# Editing an antibody against ribosomal protein uS17

The surface this antibody Fv covers on bacterial small ribosomal subunit protein uS17 combines strands bearing valine and methionine with two polar loops, one basic and one acidic. All structures and binding outcomes here come from computation, not measurement.

Target sequence: MVETVKLERGVRKTRQGQVVSKSGRKSIVVMTERRRVHPVYGKVIRETRKFHVHDESDEAQVGDMVRIVETRPLSRTKRWRLVERLGASKQTV

Starting design: VH: EVQLVESGGGLVQPGGSLRLSCAASGFTFGISFSHWVRQAPGKGLEWVGWILYNNGLTNYADSVKGRFTISADTSKNTAYLQMNSLRAEDTAVYYCARNDRNKKNKRRSLRVMEYWGQGTLVTVSS VL: DIQMTQSPSSLSASVGDRVTITCRASQDIKKYVAWYQQKPGKAPKLLIYSASNLQSGVPSRFSGSGSGTDFTLTISSLQPEDFATYYCQQYNYTHSTFGQGTKVEIK

Folding the sequences together gives this model.
Amino acid sequence: MVETVKLERGVRKTRQGQVVSKSGRKSIVVMTERRRVHPVYGKVIRETRKFHVHDESDEAQVGDMVRIVETRPLSRTKRWRLVERLGASKQTV
Amino acid sequence: EVQLVESGGGLVQPGGSLRLSCAASGFTFGISFSHWVRQAPGKGLEWVGWILYNNGLTNYADSVKGRFTISADTSKNTAYLQMNSLRAEDTAVYYCARNDRNKKNKRRSLRVMEYWGQGTLVTVSS
Amino acid sequence: DIQMTQSPSSLSASVGDRVTITCRASQDIKKYVAWYQQKPGKAPKLLIYSASNLQSGVPSRFSGSGSGTDFTLTISSLQPEDFATYYCQQYNYTHSTFGQGTKVEIK
Repeated sequence: MVETVKLERGVRKTRQGQVVSKSGRKSIVVMTERRRVHPVYGKVIRETRKFHVHDESDEAQVGDMVRIVETRPLSRTKRWRLVERLGASKQTV
Repeated sequence: EVQLVESGGGLVQPGGSLRLSCAASGFTFGISFSHWVRQAPGKGLEWVGWILYNNGLTNYADSVKGRFTISADTSKNTAYLQMNSLRAEDTAVYYCARNDRNKKNKRRSLRVMEYWGQGTLVTVSS
Repeated sequence: DIQMTQSPSSLSASVGDRVTITCRASQDIKKYVAWYQQKPGKAPKLLIYSASNLQSGVPSRFSGSGSGTDFTLTISSLQPEDFATYYCQQYNYTHSTFGQGTKVEIK
């Protein structure tokens, strides 16, 4: 079953993911993974997405787990900003 | 006890292929990078690429991109370097290097190379 | 990619000397510098990470400093086992980069 978060007016979307690239100042790429039940076949599927993210403090590093939030467009591709670097959680591969 | 052991080095002709292995033991689970670093005879260290174990993400130096592929088998705790279209300038000792995931500090960078194998020599010669 | 330039390329020193090696990054890399020691025929050994943090098991005569673009490795009193080649490494960006190395030789 896919849980859909209904957004209220004025609520920005948030995501959690892993920093996978840092090639310039205050700019990172975050990859998220989401598990869903396929609506037709009923099996678990895994989807990944990449987000171009503004990191105002410029402290995020590749490999960090982070929380990001949707914001007004900061550039052609950056519509997300870094909220925080998450604590160490067990990451199962 | 943390240990890295490279294998698979040898002599190969230009244009050939070779696969190196890096078997690891004693490492904890978590976000962990495995690096390949090479050193040509009499030269300095050159980063080749890394793989991030938890999701298989890879990145490569421009000098090897498109020719080399890093992969991992997490069930065997082993990283691999597949080298294709080898050239004379790829002749080097190849090291694998890795960090030990420590979960005590969520802000610690894990891309330093804490542990190194002994190295395996790859010679590309006609 | 970020260039890491070490200075000097080599130096001669005596046991007991204070030795200073510098590393300059072509762009701001914050504190994300590591230093390695390598002896002939051996793999490199991590000495310093995050510019100034001493790796476990490394003697306290080794220290690191700097941030931004300029970084320093210091050996306060050189010992016989310290004659080696030293490398800096940046790991701020996706691609990692090593300096060219500094060879420390017996005078």

Numbering runs sequentially along each chain, not by an antibody scheme.

## Design 1: heavy-chain Phe33 to Val and Arg107 to Gly, light-chain Asn92 to His

Compare this design with the starting one: which should bind more tightly?

Prediction: The starting design, by far.

The variant yields no reliable pose. Originally, Phe33 (CDR-H1) rests against target Val62 and Gly63, Asn92 (CDR-L3) hydrogen-bonds to target Lys22 and Gln61, and Arg107 (CDR-H3) has no stable contact. Shrinking the aromatic ring may leave a gap, but the edits cannot be separated.

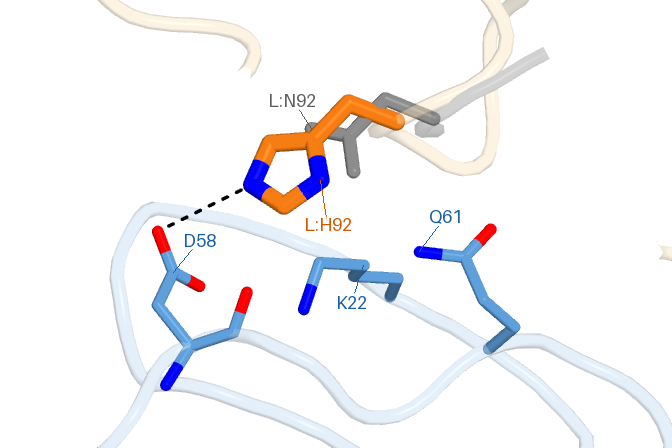
Light-chain Asn92 to His near target Lys22, Asp58 and Gln61, with the old side chain gray, the new one orange and target residues blue. The close-ups each come from a single predicted structure, whose polar contacts are dashed; the discussion ignores those that don't recur across predictions.

## Design 2: heavy-chain Leu57 to Val

If we introduce this edit, should we expect the binder to improve?

Prediction: Yes, improvement is expected.

In CDR-H2, leucine touches target Val20, while valine touches both Val20 and Met31. The shorter, branched side chain may sit more snugly on this hydrophobic strand surface. This becomes the best design so far.

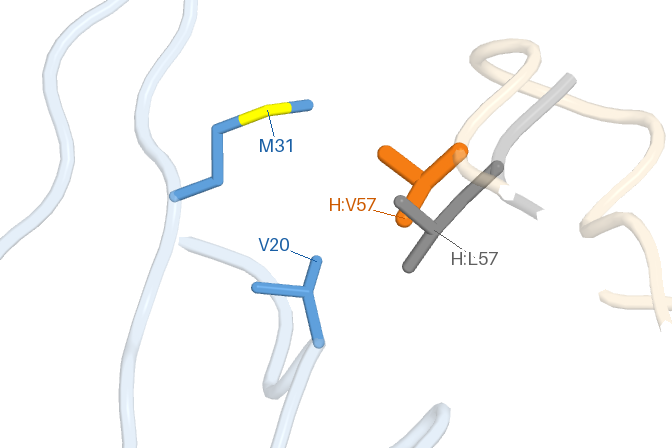
Heavy-chain Leu57 to Val beside target Val20 and Met31.

## Design 3: light-chain Thr94 to Asp

Would this variant be preferred over the best design so far?

Prediction: No; neither is favored.

Like threonine, aspartate in CDR-L3 hydrogen-bonds to target Ser21 and the Lys22 backbone, and it adds packing on both. Heavy-chain Leu52 reaches target Gln18, but light-chain Lys30 loses its salt bridge to target Asp58. These changes may cancel, and the edit is set aside.

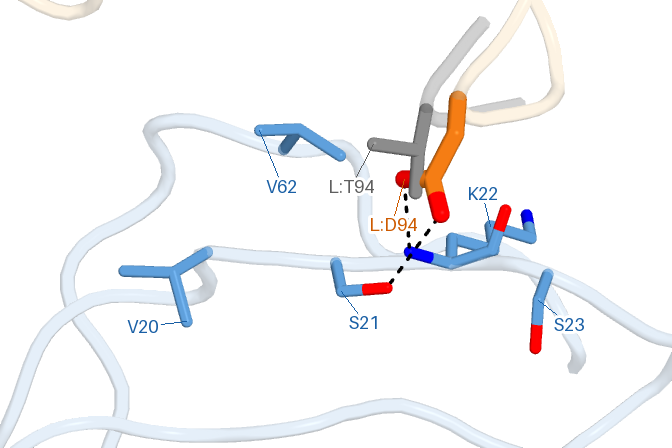
Light-chain Thr94 to Asp beside target Ser21, Lys22 and Ser23.

## Design 4: heavy-chain Asn105 to Glu

Should this variant bind better or worse than the best design so far?

Prediction: Far worse.

Asn105 in CDR-H3 has no stable target contact, yet with glutamate no credible complex forms. Contacts do not explain this. An acid might disturb the conformation or charge of this lysine- and arginine-rich loop. Asn105 stays.

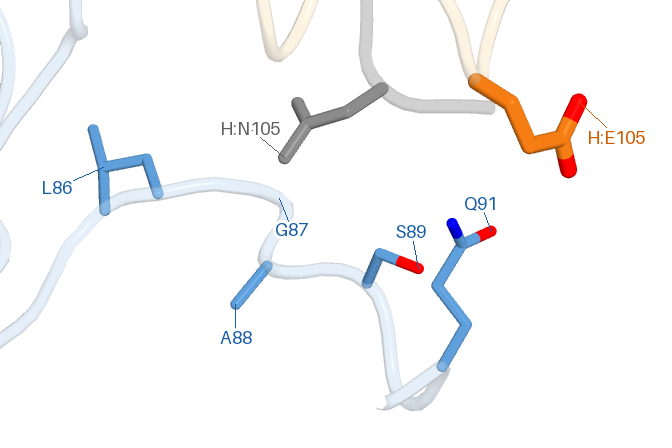
Heavy-chain Asn105 to Glu, overlaid on the earlier pose, near target Leu86, Ala88 and Ser89.

## Design 5: heavy-chain Arg101 to Asn, light-chain Asn92 to His and Thr94 to Asp

If these were the only differences from the best design so far, would predicted binding remain the same?

Prediction: No, it would increase.

His92 trades asparagine's hydrogen bonds for packing on target Lys22 and a hydrogen bond to the Asp58 backbone, spanning both polar loops. Asp94 grips target Ser21 and Lys22 as before, and position 101 (CDR-H3) remains without stable contact. Light-chain Tyr32 and Tyr91 gain packing on target Glu59 and Gln61 respectively, although the Val57 contact with target Met31 and the Lys30 salt bridge disappear.

Asp94 alone was neutral and His92 also appeared in Design 1, so the credit belongs to the combination. All three edits are carried forward.

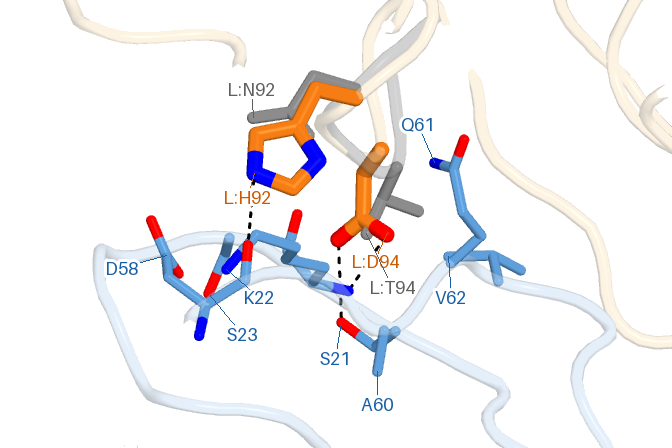
Light-chain Thr94 to Asp and Asn92 to His near target Ser21, Lys22, Asp58 and Gln61.

## Design 6: heavy-chain Ser109 to Tyr, light-chain Lys30 to Asp and Tyr32 to Trp

Compare this variant with the best design so far: which should bind more tightly?

Prediction: The best design so far, by a wide margin.

In CDR-L1, Asp30 gives up lysine's packing on target Asp58 and Glu59, plausibly through charge repulsion. Trp32 keeps target Gln61 but loses tyrosine's packing and backbone hydrogen bond at Glu59. Tyr109 (CDR-H3) loses serine's faint touch on target Ser89. The pose moves, and light-chain His92 releases target Asp58. None of these edits is kept.

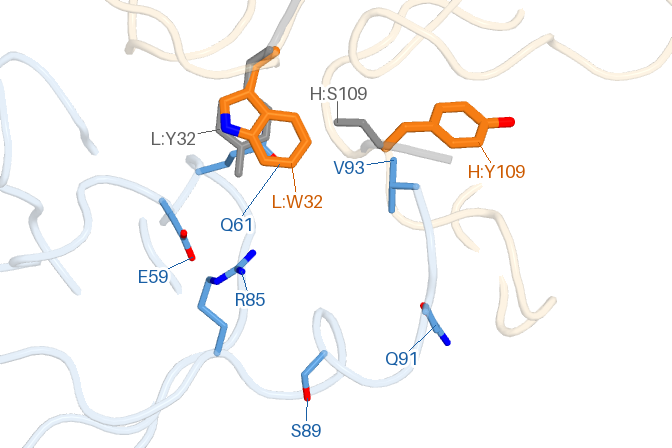
Light-chain Tyr32 to Trp and heavy-chain Ser109 to Tyr near target Glu59, Gln61 and Ser89.

## Design 7: light-chain Tyr93 to Thr

Should we expect this edit to improve the binder?

Prediction: No, expect a decline.

The CDR-L3 tyrosine lies across target Lys22, Ser23 and Gly24, whereas threonine only grazes Lys22. The binder shifts, costing His92 its packing on Lys22 and Asp94 its backbone-to-backbone bond there. The broad ring appears to anchor its neighbors, and it stays.

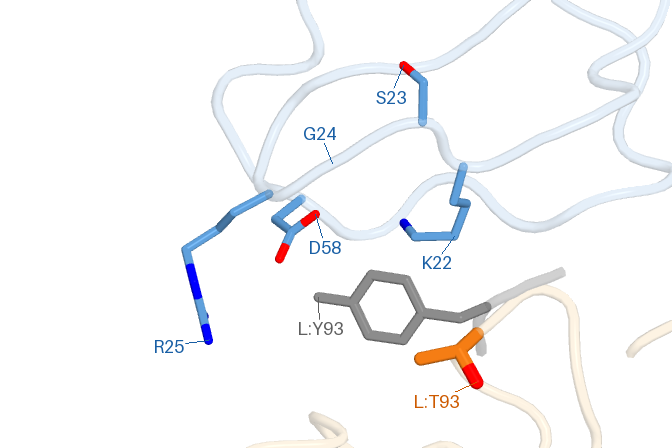
Light-chain Tyr93 to Thr beside target Lys22, Ser23 and Gly24.

## Design 8: heavy-chain Leu110 to Met and Arg111 to Asn, light-chain Lys31 to Tyr

Would this variant be preferred over the best design so far?

Prediction: No, it binds less well.

In CDR-H3, Met110 exchanges leucine's packing on target Gly63 for glancing contacts with Val62 and Ala88, while Asn111 brushes Val62 as arginine does. Tyr31 (CDR-L1) adds only a faint touch on target Glu59. Heavy-chain Ser109 gains target Gln61, but heavy-chain Ile31 and light-chain Tyr91 and His92 lose packing. That scattered loosening may explain the decline, and the edits are dropped.

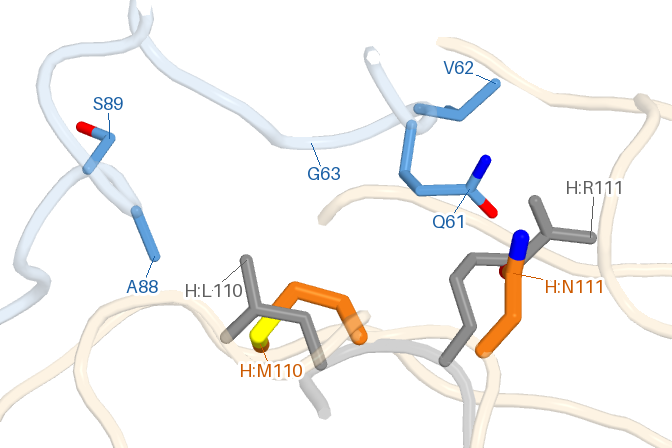
Heavy-chain Leu110 to Met and Arg111 to Asn near target Val62, Gly63 and Ala88.

## Design 9: heavy-chain Leu52 to Ile and Lys106 to Phe, light-chain Tyr91 to Asn

Should this variant bind better or worse than the best design so far?

Prediction: Neither; about the same.

Ile52 (CDR-H2) packs against target Val20 instead of Gln18, and position 106 (CDR-H3) stays peripheral. Asn91 (CDR-L3) loses tyrosine's contacts with target Gln61, and heavy-chain Asn54 its bond to target Gln18. Heavy-chain Val57 regains target Met31, perhaps compensating. The edits are not adopted.

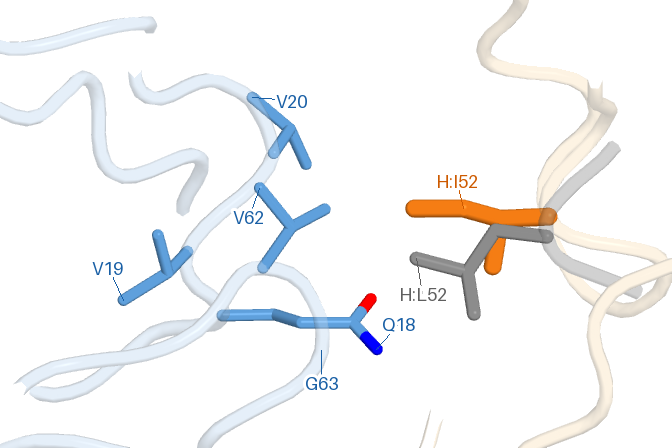
Heavy-chain Leu52 to Ile near target Gln18 and Val20.

## Design 10: heavy-chain Leu110 to Ala, light-chain Ser50 to Asn and Asp94 to Asn

With only these differences from the best design so far, would predicted binding remain the same?

Prediction: Yes, essentially.

Asn94 reproduces aspartate's contacts with target Ser21 and Lys22, suggesting that the charge is dispensable. Ala110 loses target Gly63, possibly offset by new contacts such as a hydrogen bond from heavy-chain Ser109 to target Gln61. Position 50 (CDR-L2) has no stable contact either way. Nothing is carried forward.

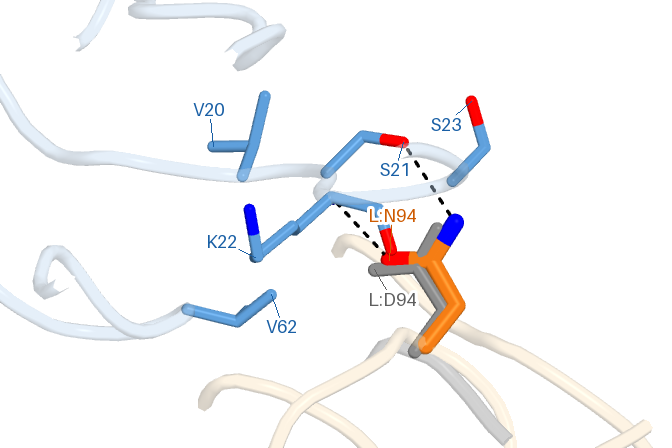
Light-chain Asp94 to Asn beside target Ser21 and Lys22.

## Design 11: heavy-chain Phe33 to Tyr, light-chain Asn53 to Asp and Tyr91 to Asp

Between this variant and the best design so far, which should bind more tightly?

Prediction: The best design so far, by a large margin.

Tyr33 hydrogen-bonds to the backbone of target Val62 and Gly63 but stops packing on Gly63. Asp91 scarcely reaches target Gln61, which tyrosine engages, and position 53 (CDR-L2) stays out of contact. Since asparagine at 91 was tolerated in Design 9, added charge near the target's acidic loop is one suspect; burying the Tyr33 hydroxyl is another. The edits are discarded.

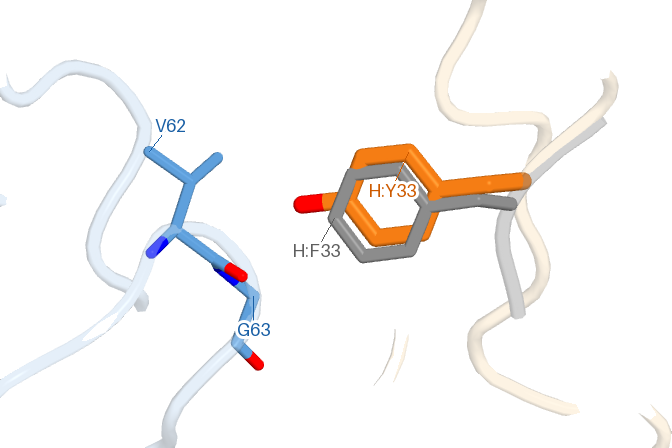
Heavy-chain Phe33 to Tyr beside target Val62 and Gly63.

## Design 12: heavy-chain Ile31 to Thr and Leu52 to Phe, light-chain Tyr32 to Trp

Should we expect these edits to improve the binder?

Prediction: No, a decline is expected.

Thr31 (CDR-H1) moves from target Met65 to Val93, and Trp32 again loses target Glu59. Phe52 spreads from target Gln18 onto Val62 and Gly63, while heavy-chain Phe33 loses Gly63 and Asn55 its bond to Gln18. The new ring may crowd its neighbors, and added contacts near the target's C-terminus evidently do not compensate. None of the edits is retained.

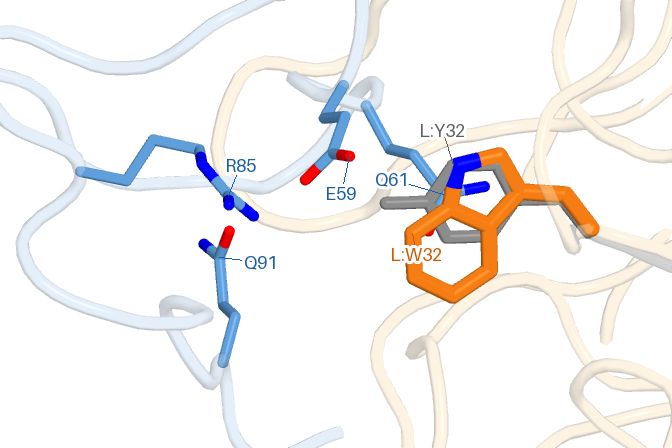
Light-chain Tyr32 to Trp near target Glu59 and Gln61.

## Design 13: light-chain Tyr93 to Asn

Would this variant be preferred over the best design so far?

Prediction: No, the best design so far binds better.

Asparagine leaves target Ser23 and Gly24 uncovered and only skims Lys22, which His92 also stops packing against. As with threonine, a small polar group seems unable to replace the flat ring, so Tyr93 remains.

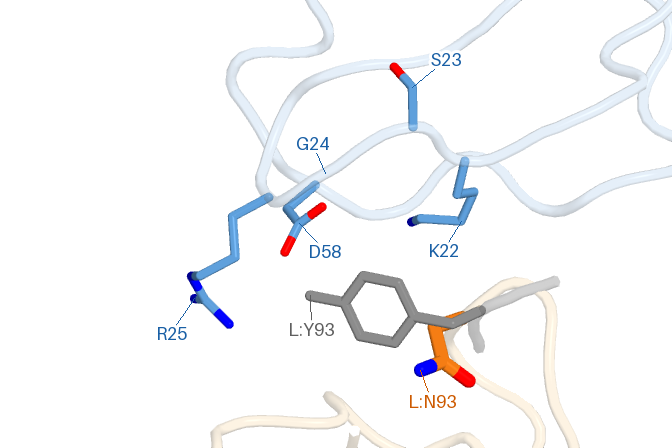
Light-chain Tyr93 to Asn beside target Lys22, Ser23 and Gly24.

## Design 14: heavy-chain Asn55 to Met and Arg108 to Leu, light-chain Tyr93 to Ser

Should this variant bind better or worse than the best design so far?

Prediction: Worse.

Met55 (CDR-H2) keeps target Met31 and adds Val20 but forfeits the hydrogen bond to Gln18. Leu108 (CDR-H3) loses a backbone bond to target Ser89. Ser93 loses contact altogether, and the pose shifts with the same losses at target Lys22 as in Design 7. Removing Tyr93 could therefore suffice to explain the result. The edits are dropped.

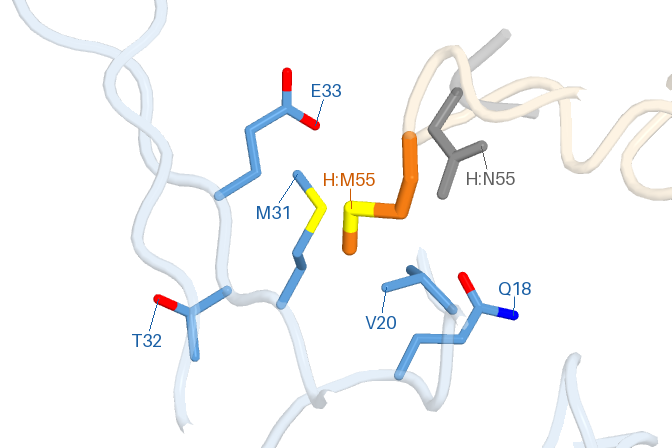
Heavy-chain Asn55 to Met near target Gln18, Val20 and Met31.

## Design 15: heavy-chain Lys106 to Ser and Ser109 to Asp, light-chain Asp94 to Gln

With only these differences from the best design so far, would predicted binding remain the same?

Prediction: No, it would fall sharply.

No trustworthy pose emerges. Beforehand, Lys106 and Ser109 merely graze target Ser89, while Asp94 holds target Ser21 and Lys22. Glutamine may be too long for a site that accepts threonine, aspartate and asparagine, or making CDR-H3 less positive may hurt here. None of the edits is kept.

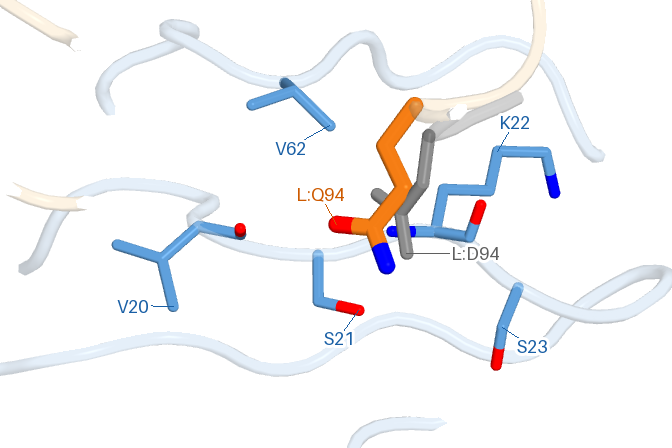
Light-chain Asp94 to Gln, overlaid on the earlier pose, beside target Ser21 and Lys22.

## Design 16: heavy-chain Ile31 to Val and Arg107 to Asn, light-chain Ser52 to Asn

Compare this variant with the best design so far: which should bind more tightly?

Prediction: Neither; they look equivalent.

Val31 packs against target Ser89 instead of Met65, and heavy-chain Asn101 gains a bond to the Ser89 backbone. Positions 107 and 52 (CDR-L2) have no stable contact before or after. This edge of the interface seems adaptable, but the edits are not adopted.

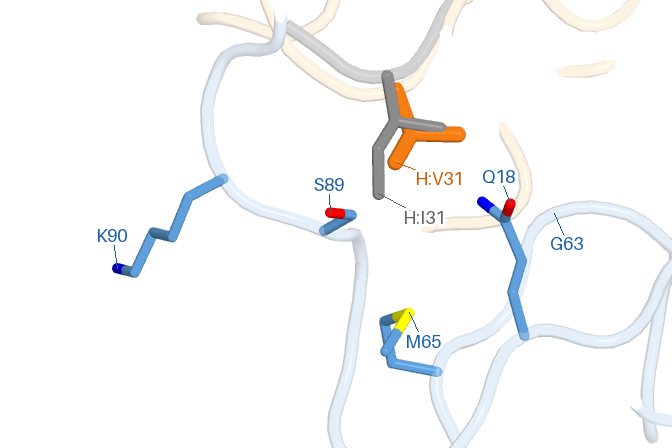
Heavy-chain Ile31 to Val near target Met65 and Ser89.

## Design 17: heavy-chain Val57 to Pro and Ser109 to Gly, light-chain Tyr93 to Asn

Should we expect these edits to improve the binder?

Prediction: No, expect a large decline.

Pro57 still touches target Val20, Gly109 lightly meets target Gln61 and Asp64, and Asn93 again uncovers target Ser23 and Gly24. The binder shifts, losing contacts at target Met65, Gln18 and Lys22. The drop exceeds that of Asn93 alone, so proline's rigidity or glycine's flexibility may add to it. The edits are discarded.

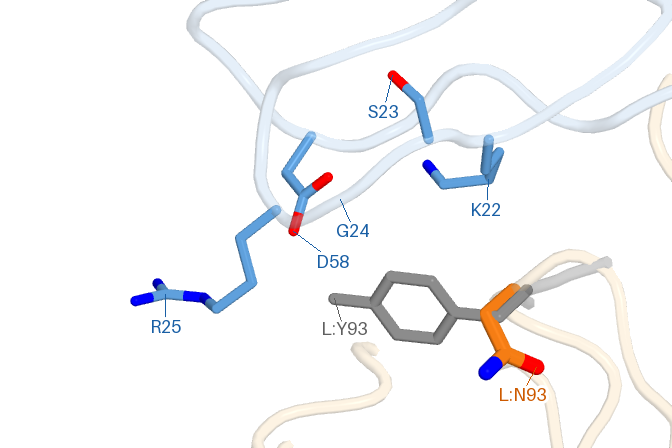
Light-chain Tyr93 to Asn near target Lys22, Gly24 and Arg25.

## The overall best design

Design 5 is the best overall, carrying heavy-chain Leu57 to Val and Arg101 to Asn with light-chain Asn92 to His and Thr94 to Asp. It is predicted to bind far better than the starting design, with moderate confidence in the modelled interface.

Final design: VH: EVQLVESGGGLVQPGGSLRLSCAASGFTFGISFSHWVRQAPGKGLEWVGWILYNNGVTNYADSVKGRFTISADTSKNTAYLQMNSLRAEDTAVYYCARNDNNKKNKRRSLRVMEYWGQGTLVTVSS VL: DIQMTQSPSSLSASVGDRVTITCRASQDIKKYVAWYQQKPGKAPKLLIYSASNLQSGVPSRFSGSGSGTDFTLTISSLQPEDFATYYCQQYHYDHSTFGQGTKVEIK

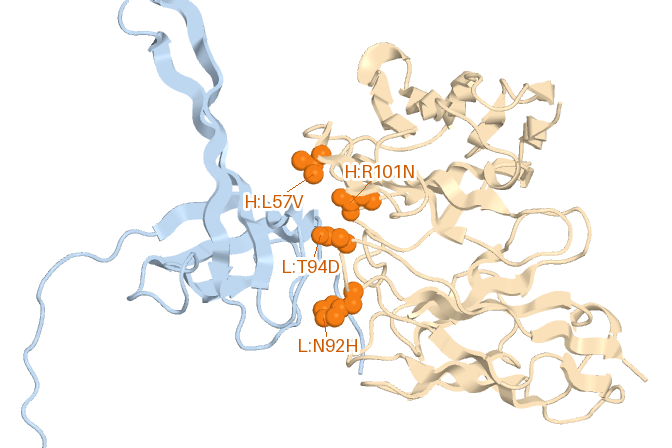
The final complex, with the target pale blue, the binder pale orange and side chains that differ from the start as orange spheres.

## What this target wants from a binder

On the target's Ser21 to Gly24 stretch, the predictions favor a broad ring at light-chain 93, where tyrosine beats each smaller replacement, and a short hydrogen-bonding side chain at 94. His92 links this loop to target Asp58, though its benefit appears only in combination.

On the strands, they favor compact valine at heavy-chain 57 against target Val20. The best design also keeps heavy-chain Phe33 and Trp50 on target Val62, and Asn54 and Asn55 hydrogen-bonded to target Gln18. At the acidic loop it keeps light-chain Lys30 and Tyr32, although these heavy-chain and light-chain residues are never tested singly.

The predictions argue most directly against shrinking light-chain Tyr93 or placing glutamate at heavy-chain 105. With weaker evidence, from combined edits, they disfavor replacing heavy-chain Phe33, tryptophan at light-chain 32, and acids at light-chain 30 or 91 or heavy-chain 109.